User: The target is a DUF4219 domain-containing protein from Mesangiospermae, possibly a single domain of it: MIQPQIPRLTKTNYGNWNIQMKALLGSQDCWDIVVKGYVEPENAAAEAVLTNEEKRALKDARKRDQRTLYYIFQAVDESNFEKIAEATTAKQAWETCKNHSKELRKQKRYVFNHSEPSLRC

The starting binder is a nanobody: EVQLVESGGGLVQPGGSLRLSCAASGFTSSINMVGWFRQAPGQEREFVALINLRDGIDDYSDSARGRFTISRDNAKNTVYLQMNSLKPEDTGVYFCAAPTRRRSGKEPSRQYWGQGTQVTVSS

Modelled complex:
Amino acid sequence: MIQPQIPRLTKTNYGNWNIQMKALLGSQDCWDIVVKGYVEPENAAAEAVLTNEEKRALKDARKRDQRTLYYIFQAVDESNFEKIAEATTAKQAWETCKNHSKELRKQKRYVFNHSEPSLRC
Amino acid sequence: EVQLVESGGGLVQPGGSLRLSCAASGFTSSINMVGWFRQAPGQEREFVALINLRDGIDDYSDSARGRFTISRDNAKNTVYLQMNSLKPEDTGVYFCAAPTRRRSGKEPSRQYWGQGTQVTVSS
């Protein structure tokens, strides 16, 4: 059985993955939770003093965050999933993917620069 | 390794109900979240519902909210999707999916998908 392709983050494709995921998450009304995150109360006492409207917004944010986190889990290869498997928020997972991809590009550039034959060496 | 097996699909009339099951086997203690996706012919796979097995947070797509209920039976390692008030546009293959964490030292963290179960809603 051939399943439709969900974008899958690899070691080399963050730019294209980023574009495709923004489109996917935007179509699901989930991109803002990646960019902005949301504010968790510090403790139960802080949550208890929220207004009913604020409590409803918090519940909605928590649900959307978990849905977005689930999408991100589906959209990464095994190497990247290992890095984000313990993330508890979508923003945390996304930033981990972004930072790991940035470090891999930096390491490839360093290895290339130091592995390249040099006239003076 | 984890295996996921969907069941419970079938042919129903509009307004009918079905309960899908996603039974997990293998290293199931590594599963944190289970969700359902569906795919109609010629369309991309679409999110339906999820449940976080640790804290019970669930969520639904707009098309599922109010009609579908996701639930779990941890003793049976099974997640259910109760689908009520079914419409022809709910027709498709329904897949469950479970990301896992590295727990055994033998298996990397992976995304597992079931093979799917067909749901057909027609008059």

Where do they meet?

Expert: On a mostly helical target surface. The binder's CDR2 loop faces target Lys63, Gln66 and Arg67, its CDR1 and framework gather around target Tyr70, and its CDR3 reaches target Phe73, Gln74, Phe81 and Glu82. Numbering is sequential along each chain, with no antibody scheme. Structures and outcomes alike come from computed models, not measurements. Each mutant is compared with its parent, the best design so far.

User: Does p.Leu50Asp hurt or help binding?

Expert: It is predicted to hurt. In the parent, CDR2 Leu50 rests against target Gln66, Arg67 and Tyr70, whereas the mutant cannot be placed reliably. Aspartate probably gives up a nonpolar contact and buries a charge, a cost the nearby arginine may not repay.

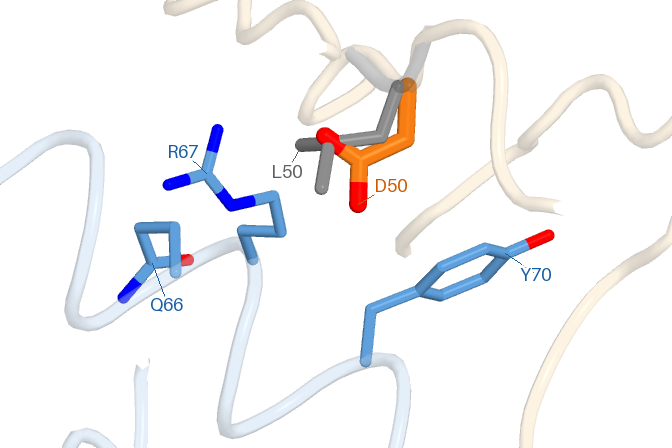
Binder p.Leu50Asp is overlaid on the parent's pose, with the old side chain gray, the new one orange, and target Gln66, Arg67 and Tyr70 blue. Only one of the repeated predictions is pictured each time, with dashes for its possible hydrogen bonds; the discussion ignores those that don't recur across predictions.

User: Does p.Asp59Tyr disrupt association with the target?

Expert: Yes, the modelled association suffers. CDR2 Asp59 touches target Lys63 and forms a salt bridge with target Arg67. The mutant has no dependable pose, plausibly because neutral tyrosine cannot supply the negative charge that suits this basic patch.

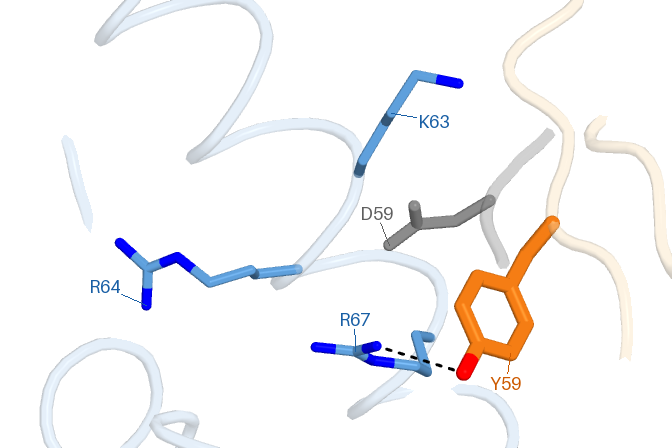
Binder p.Asp59Tyr is shown with target Lys63, Arg64 and Arg67.

User: With p.Met33Tyr, p.Asp59Gly, p.Pro99His and p.Arg102Asn together, does binding go down?

Expert: Yes, predicted binding goes down. In the parent, CDR1 Met33 meets target Gln66 and Tyr70, and CDR3 Pro99 meets target Phe73 and Phe81. Binder Asp59 and Arg102 pair with target Arg67 and Glu82, respectively. The mutant removes both charges and its placement is uncertain, but no single change can be blamed.

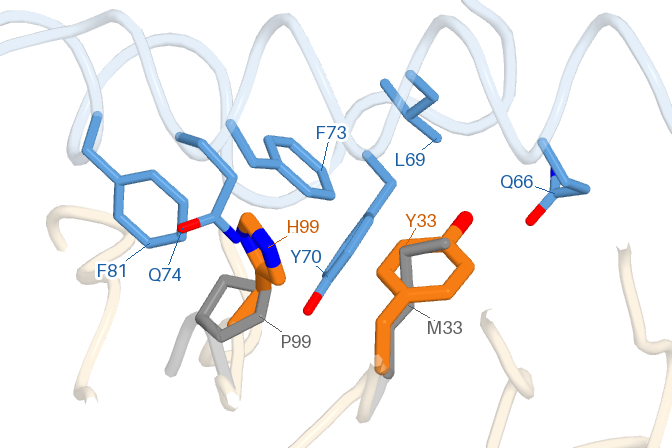
Binder p.Pro99His and p.Met33Tyr are overlaid on the parent's pose near target Gln66, Tyr70, Phe73 and Phe81.

User: Is binding increased, decreased or unchanged by p.Asp58Glu?

Expert: Decreased, in the prediction. CDR2 Asp58 holds target Lys63 through a backbone hydrogen bond and a salt bridge. Glutamate keeps the charge, so its extra length may fit poorly in this parent, though no trustworthy pose shows how.

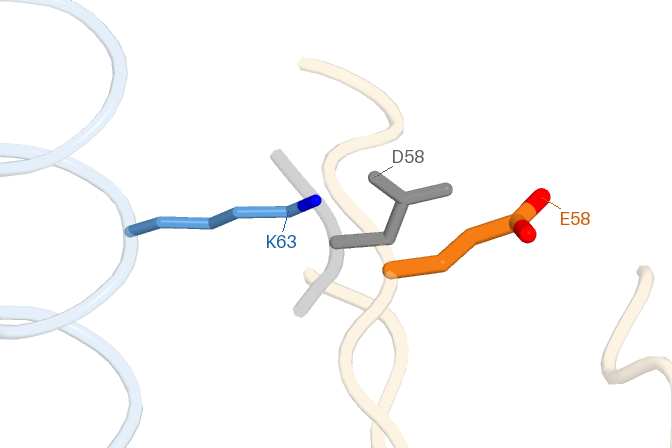
Binder p.Asp58Glu appears beside target Lys63.

User: Does the p.Pro99Tyr mutant bind less well than the parent?

Expert: Yes, it is expected to bind less well. CDR3 Pro99 lays its compact ring against target Phe73 and Phe81. Tyrosine is bulkier and frees the backbone, and either effect could explain why the mutant finds no clear position.

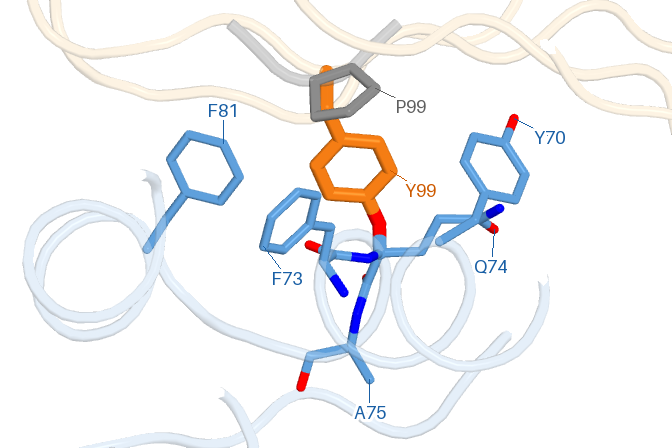
Binder p.Pro99Tyr is drawn with target Tyr70, Phe73, Gln74 and Phe81.

User: What happens to binding if we go with p.Arg101Lys?

Expert: Predicted binding is roughly unchanged, so the parent stays. CDR3 Arg101 only grazes target Ala85 and Glu86, while lysine sits more closely against that glutamate. Both are long and positive, which may make them interchangeable here.

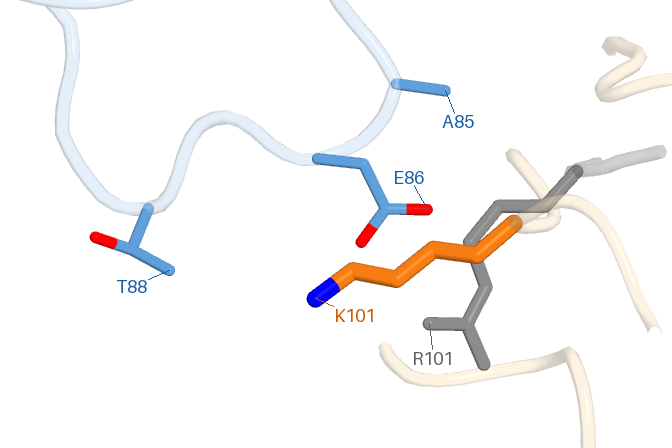
Binder p.Arg101Lys is shown with target Ala85, Glu86 and Thr88.

User: Say whether p.Ala97Trp hurts or helps.

Expert: It hurts computed binding. Ala97, at the base of CDR3, hydrogen-bonds to target Tyr70 through its backbone. The mutant's placement is unresolved, and a large indole probably obstructs that close approach.

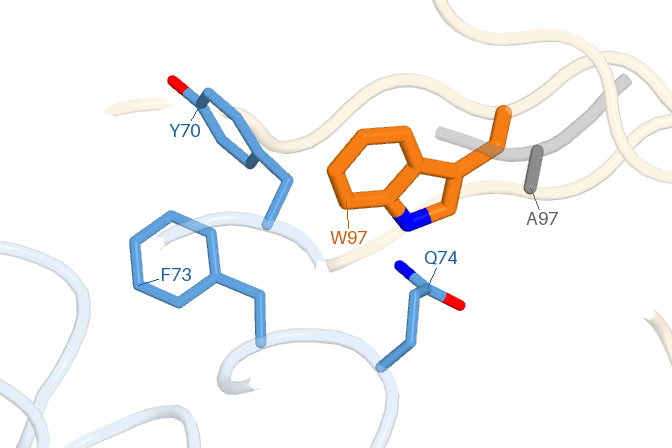
Binder p.Ala97Trp appears with target Tyr70, Phe73 and Gln74.

User: Does p.Ile57His disrupt association?

Expert: Yes, disruption is predicted. CDR2 Ile57 leans on target Lys63, whereas the mutant has no reliable fit. Isoleucine may suit the lysine's hydrocarbon stem better than a polar ring does.

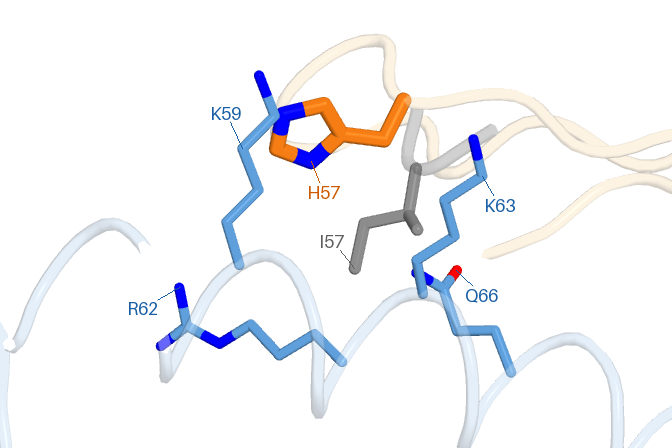
Binder p.Ile57His is drawn with target Lys59, Arg62, Lys63 and Gln66.

User: After p.Gln111Phe, does binding drop?

Expert: Yes, modelled binding drops. CDR3 Gln111 contacts target Phe73 and Phe81 and hydrogen-bonds to target Gln74. Phenylalanine's side chain cannot make that bond, and in this parent its ring may be unable to compensate. The mutant's pose is too uncertain to tell.

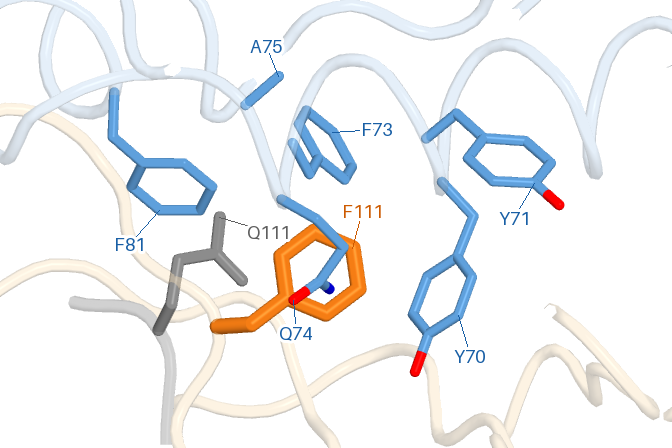
Binder p.Gln111Phe is overlaid on the parent's pose near target Tyr70, Phe73, Gln74 and Phe81.

User: Classify binding after p.Gly35Glu as increased, decreased or unchanged.

Expert: Decreased, as computed. The backbone of CDR1 Gly35 hydrogen-bonds to target Tyr70, and the mutant lacks a convincing pose. Glycine likely leaves room for the target's ring, which a charged side chain would crowd.

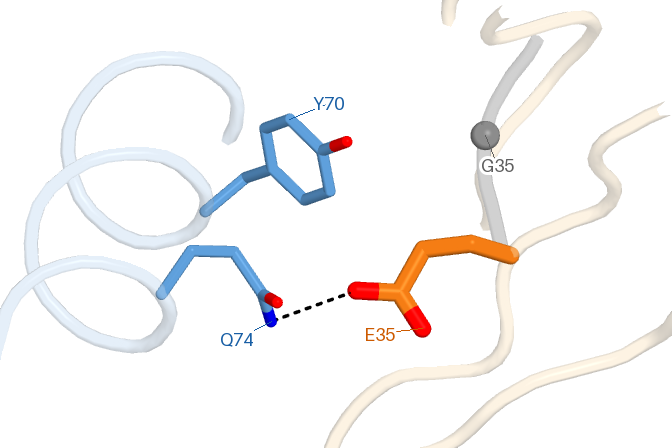
Binder p.Gly35Glu is shown with target Tyr70 and Gln74.

User: Does the p.Val34Thr mutant bind less well than the parent?

Expert: No, it is predicted to bind better, and it becomes the parent. Both residues at this CDR1 position only brush target Tyr70, so direct contact does not explain the gain. Elsewhere, binder Arg101 gains a hydrogen bond to the backbone of target Ala85, and binder Ser109 meets target Glu82. Binder Gln111 leaves target Phe81, and binder Trp113 leaves target Gln74. An indirect shift of CDR3 is possible.

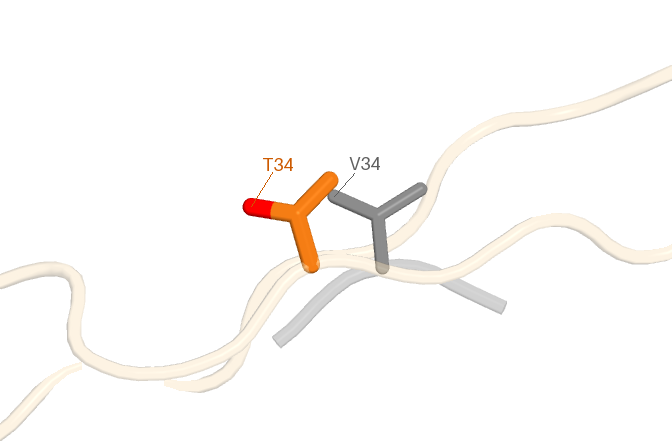
Binder p.Val34Thr is shown with no target residue near enough to draw.

User: What happens with p.Asp59Leu?

Expert: Predicted binding gets much weaker. Leucine is close in size to binder Asp59 but cannot form its salt bridge with target Arg67, and no dependable pose emerges. Since tyrosine also fares poorly here, the charge seems to matter.

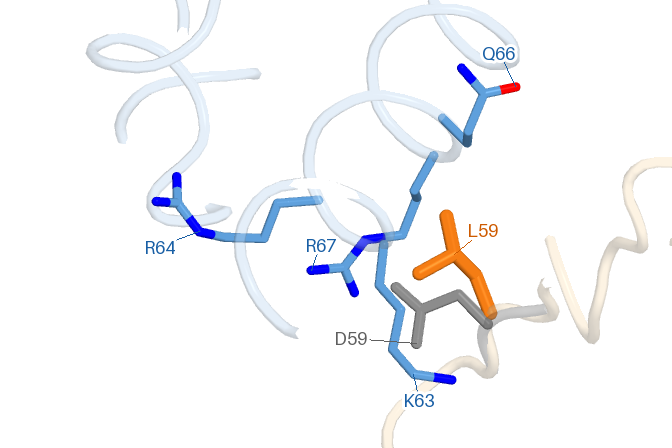
Binder p.Asp59Leu is overlaid on the parent's pose near target Lys63, Arg64, Gln66 and Arg67.

User: Does p.Asn32Tyr hurt or help?

Expert: Neither, in the prediction, so it is not kept. CDR1 Asn32 has no lasting target contact. Tyrosine reaches target Phe73 and hydrogen-bonds to the backbone of target Ala85, while binder Ile57 loses a contact with target Gln66. Added contacts need not improve the whole interface.

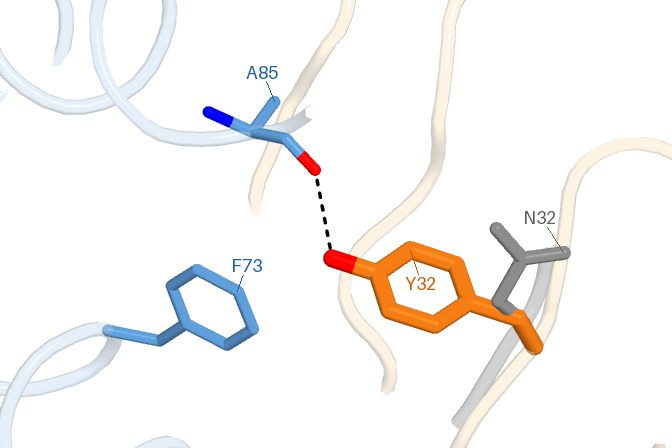
Binder p.Asn32Tyr appears with target Phe73 and Ala85.

User: Does p.Ser109Pro disrupt association?

Expert: No, modelled association is promoted, and this mutant becomes the parent. CDR3 Ser109 touches target Phe81 and Glu82, with a backbone hydrogen bond to the latter. Proline instead rests on target Ala85. Binder Arg101 loses its hydrogen bond to that alanine, and binder Arg102 its salt bridge with target Glu82. The contacts alone do not explain the gain, but proline may stiffen the loop in a useful shape.

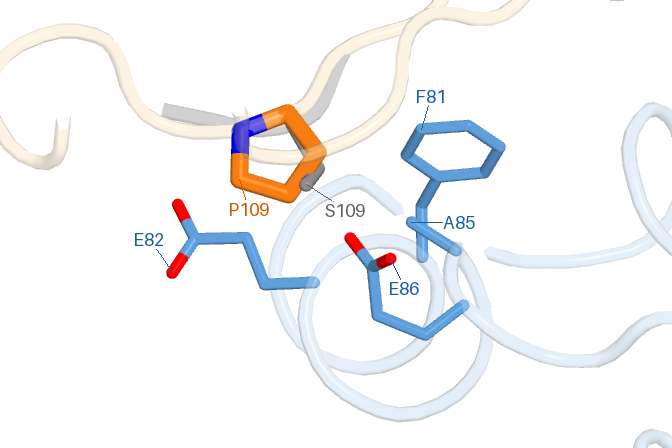
Binder p.Ser109Pro is drawn with target Phe81, Glu82, Ala85 and Glu86.

User: With p.Asn52Gln, p.Asp58Glu, p.Glu107Val and p.Gln111Phe together, does binding go down?

Expert: No, predicted binding goes up, and all four carry forward. In CDR2, Gln52 lies against target Gln66 where asparagine makes a hydrogen bond, and Glu58 scarcely reaches target Lys63, giving up aspartate's bonds. In CDR3, position 107 has no steady target contact either way, while Phe111 trades a hydrogen bond to target Gln74 for packing among target Tyr70, Phe73, Gln74 and Phe81.

Binder Arg101 also meets target Phe73 and regains its bond to target Ala85. Binder Glu46 and Phe47 release target Gln3, and binder Leu50 releases target Gln66. The aromatic packing is an appealing explanation, but no change is isolated. Both p.Asp58Glu and p.Gln111Phe do worse singly in the starting design, so context appears to matter.

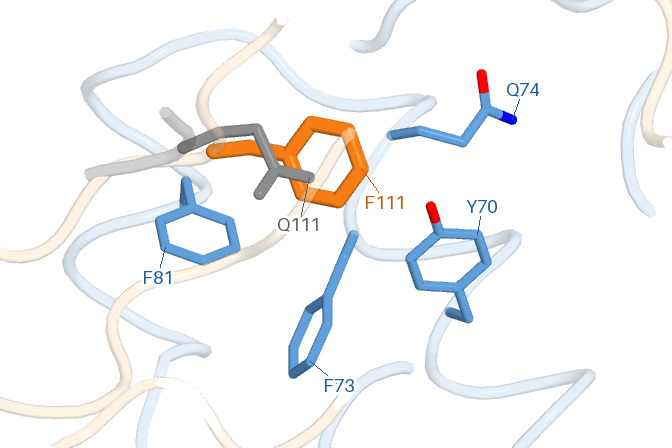
Binder p.Gln111Phe is shown with target Tyr70, Phe73, Gln74 and Phe81.

User: How would you classify binding after p.Leu50Trp?

Expert: Greatly decreased, as modelled. Binder Leu50 fits against target Arg67 and Tyr70, while the mutant cannot be placed with confidence. Together with the aspartate result, this suggests a need for a nonpolar side chain of moderate size.

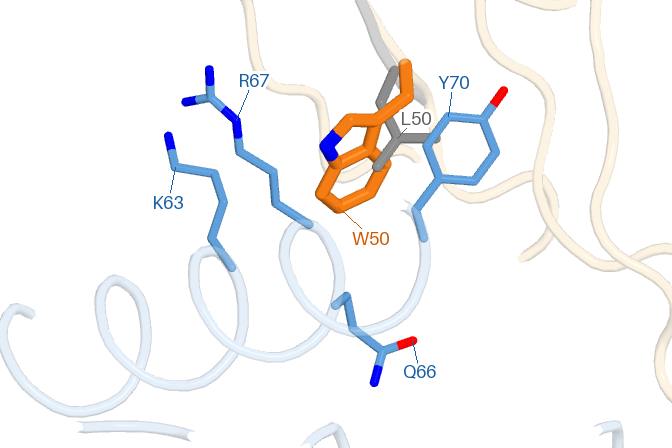
Binder p.Leu50Trp is overlaid on the parent's pose near target Lys63, Gln66, Arg67 and Tyr70.

User: Does a mutant with p.Asn32Tyr, p.Gln52Asn, p.Pro99Val and p.Pro109Ala bind less well than the parent?

Expert: Yes, far less well in the prediction. In the parent, binder Asn32 grazes target Gln66 and binder Gln52 rests on it. Binder Pro99 covers target Phe73 and Phe81, and binder Pro109 covers target Phe81 and Ala85. The mutant has no reliable pose. Losing both prolines may loosen CDR3, but the four effects cannot be separated.

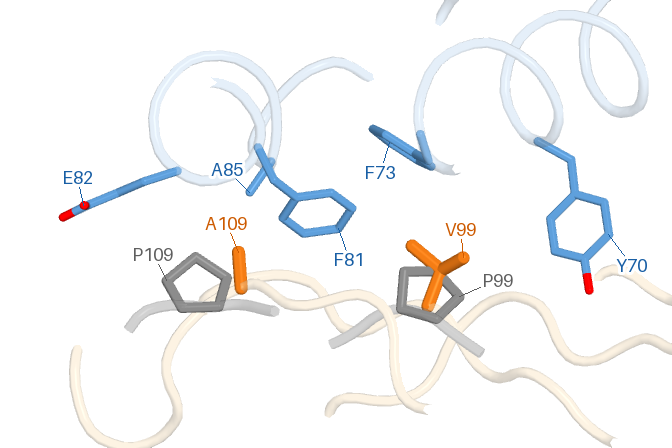
Binder p.Pro99Val and p.Pro109Ala appear with target Tyr70, Phe73, Phe81, Glu82 and Ala85.

User: What happens if we go with p.Pro108Lys?

Expert: Computed binding stays about level, so the parent stands. CDR3 Pro108 touches target Glu82. Lysine keeps that contact and adds a salt bridge, and binder Arg103 pairs with the same glutamate. These charge pairs may only offset the cost of shedding water and losing proline's rigidity.

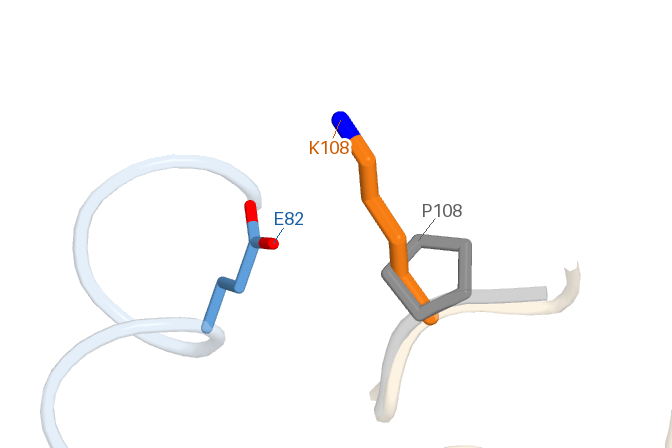
Binder p.Pro108Lys is drawn beside target Glu82.

User: Which design is best overall?

Expert: The one carrying p.Val34Thr, p.Asn52Gln, p.Asp58Glu, p.Glu107Val, p.Ser109Pro and p.Gln111Phe. It is predicted to bind far better than the start, and its interface is modelled with confidence.

Its sequence is: EVQLVESGGGLVQPGGSLRLSCAASGFTSSINMTGWFRQAPGQEREFVALIQLRDGIEDYSDSARGRFTISRDNAKNTVYLQMNSLKPEDTGVYFCAAPTRRRSGKVPPRFYWGQGTQVTVSS

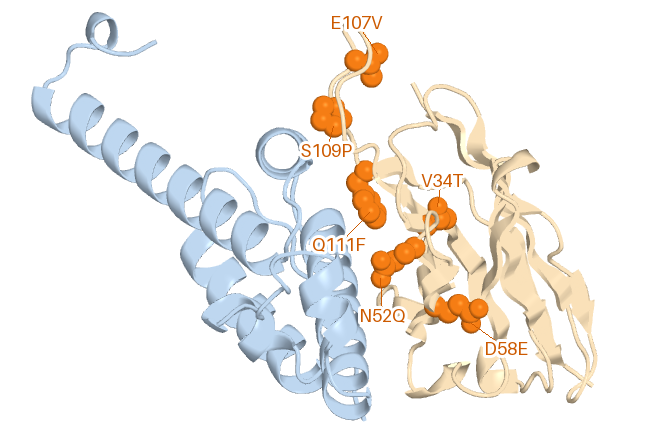
The whole final complex shows the target in pale blue and the binder in pale orange, with side chains that differ from the start as orange spheres.

User: What does this target want from a binder?

Expert: Around target Tyr70, the predictions favor small binder residues, Gly35 and Ala97, whose backbones hydrogen-bond to it, and a medium nonpolar Leu50. Binder Met33, Phe37 and Phe47 complete that surround, though none is tested alone. At target Lys63 and Arg67, they favor aliphatic Ile57 and acidic Asp59 on the binder.

Across target Phe73, Phe81 and Ala85, they favor the binder rings of Pro99 and Pro109, with Phe111 supported only alongside its companion changes. Binder Thr34 seems to help indirectly, and binder position 101 accepts arginine or lysine in the starting design.

They disfavor bulk at binder positions 35, 50, 97 and 99, acids at 35 and 50, histidine at 57, and removing the charge at 59. Extra salt bridges to target Glu82 bring no clear predicted benefit.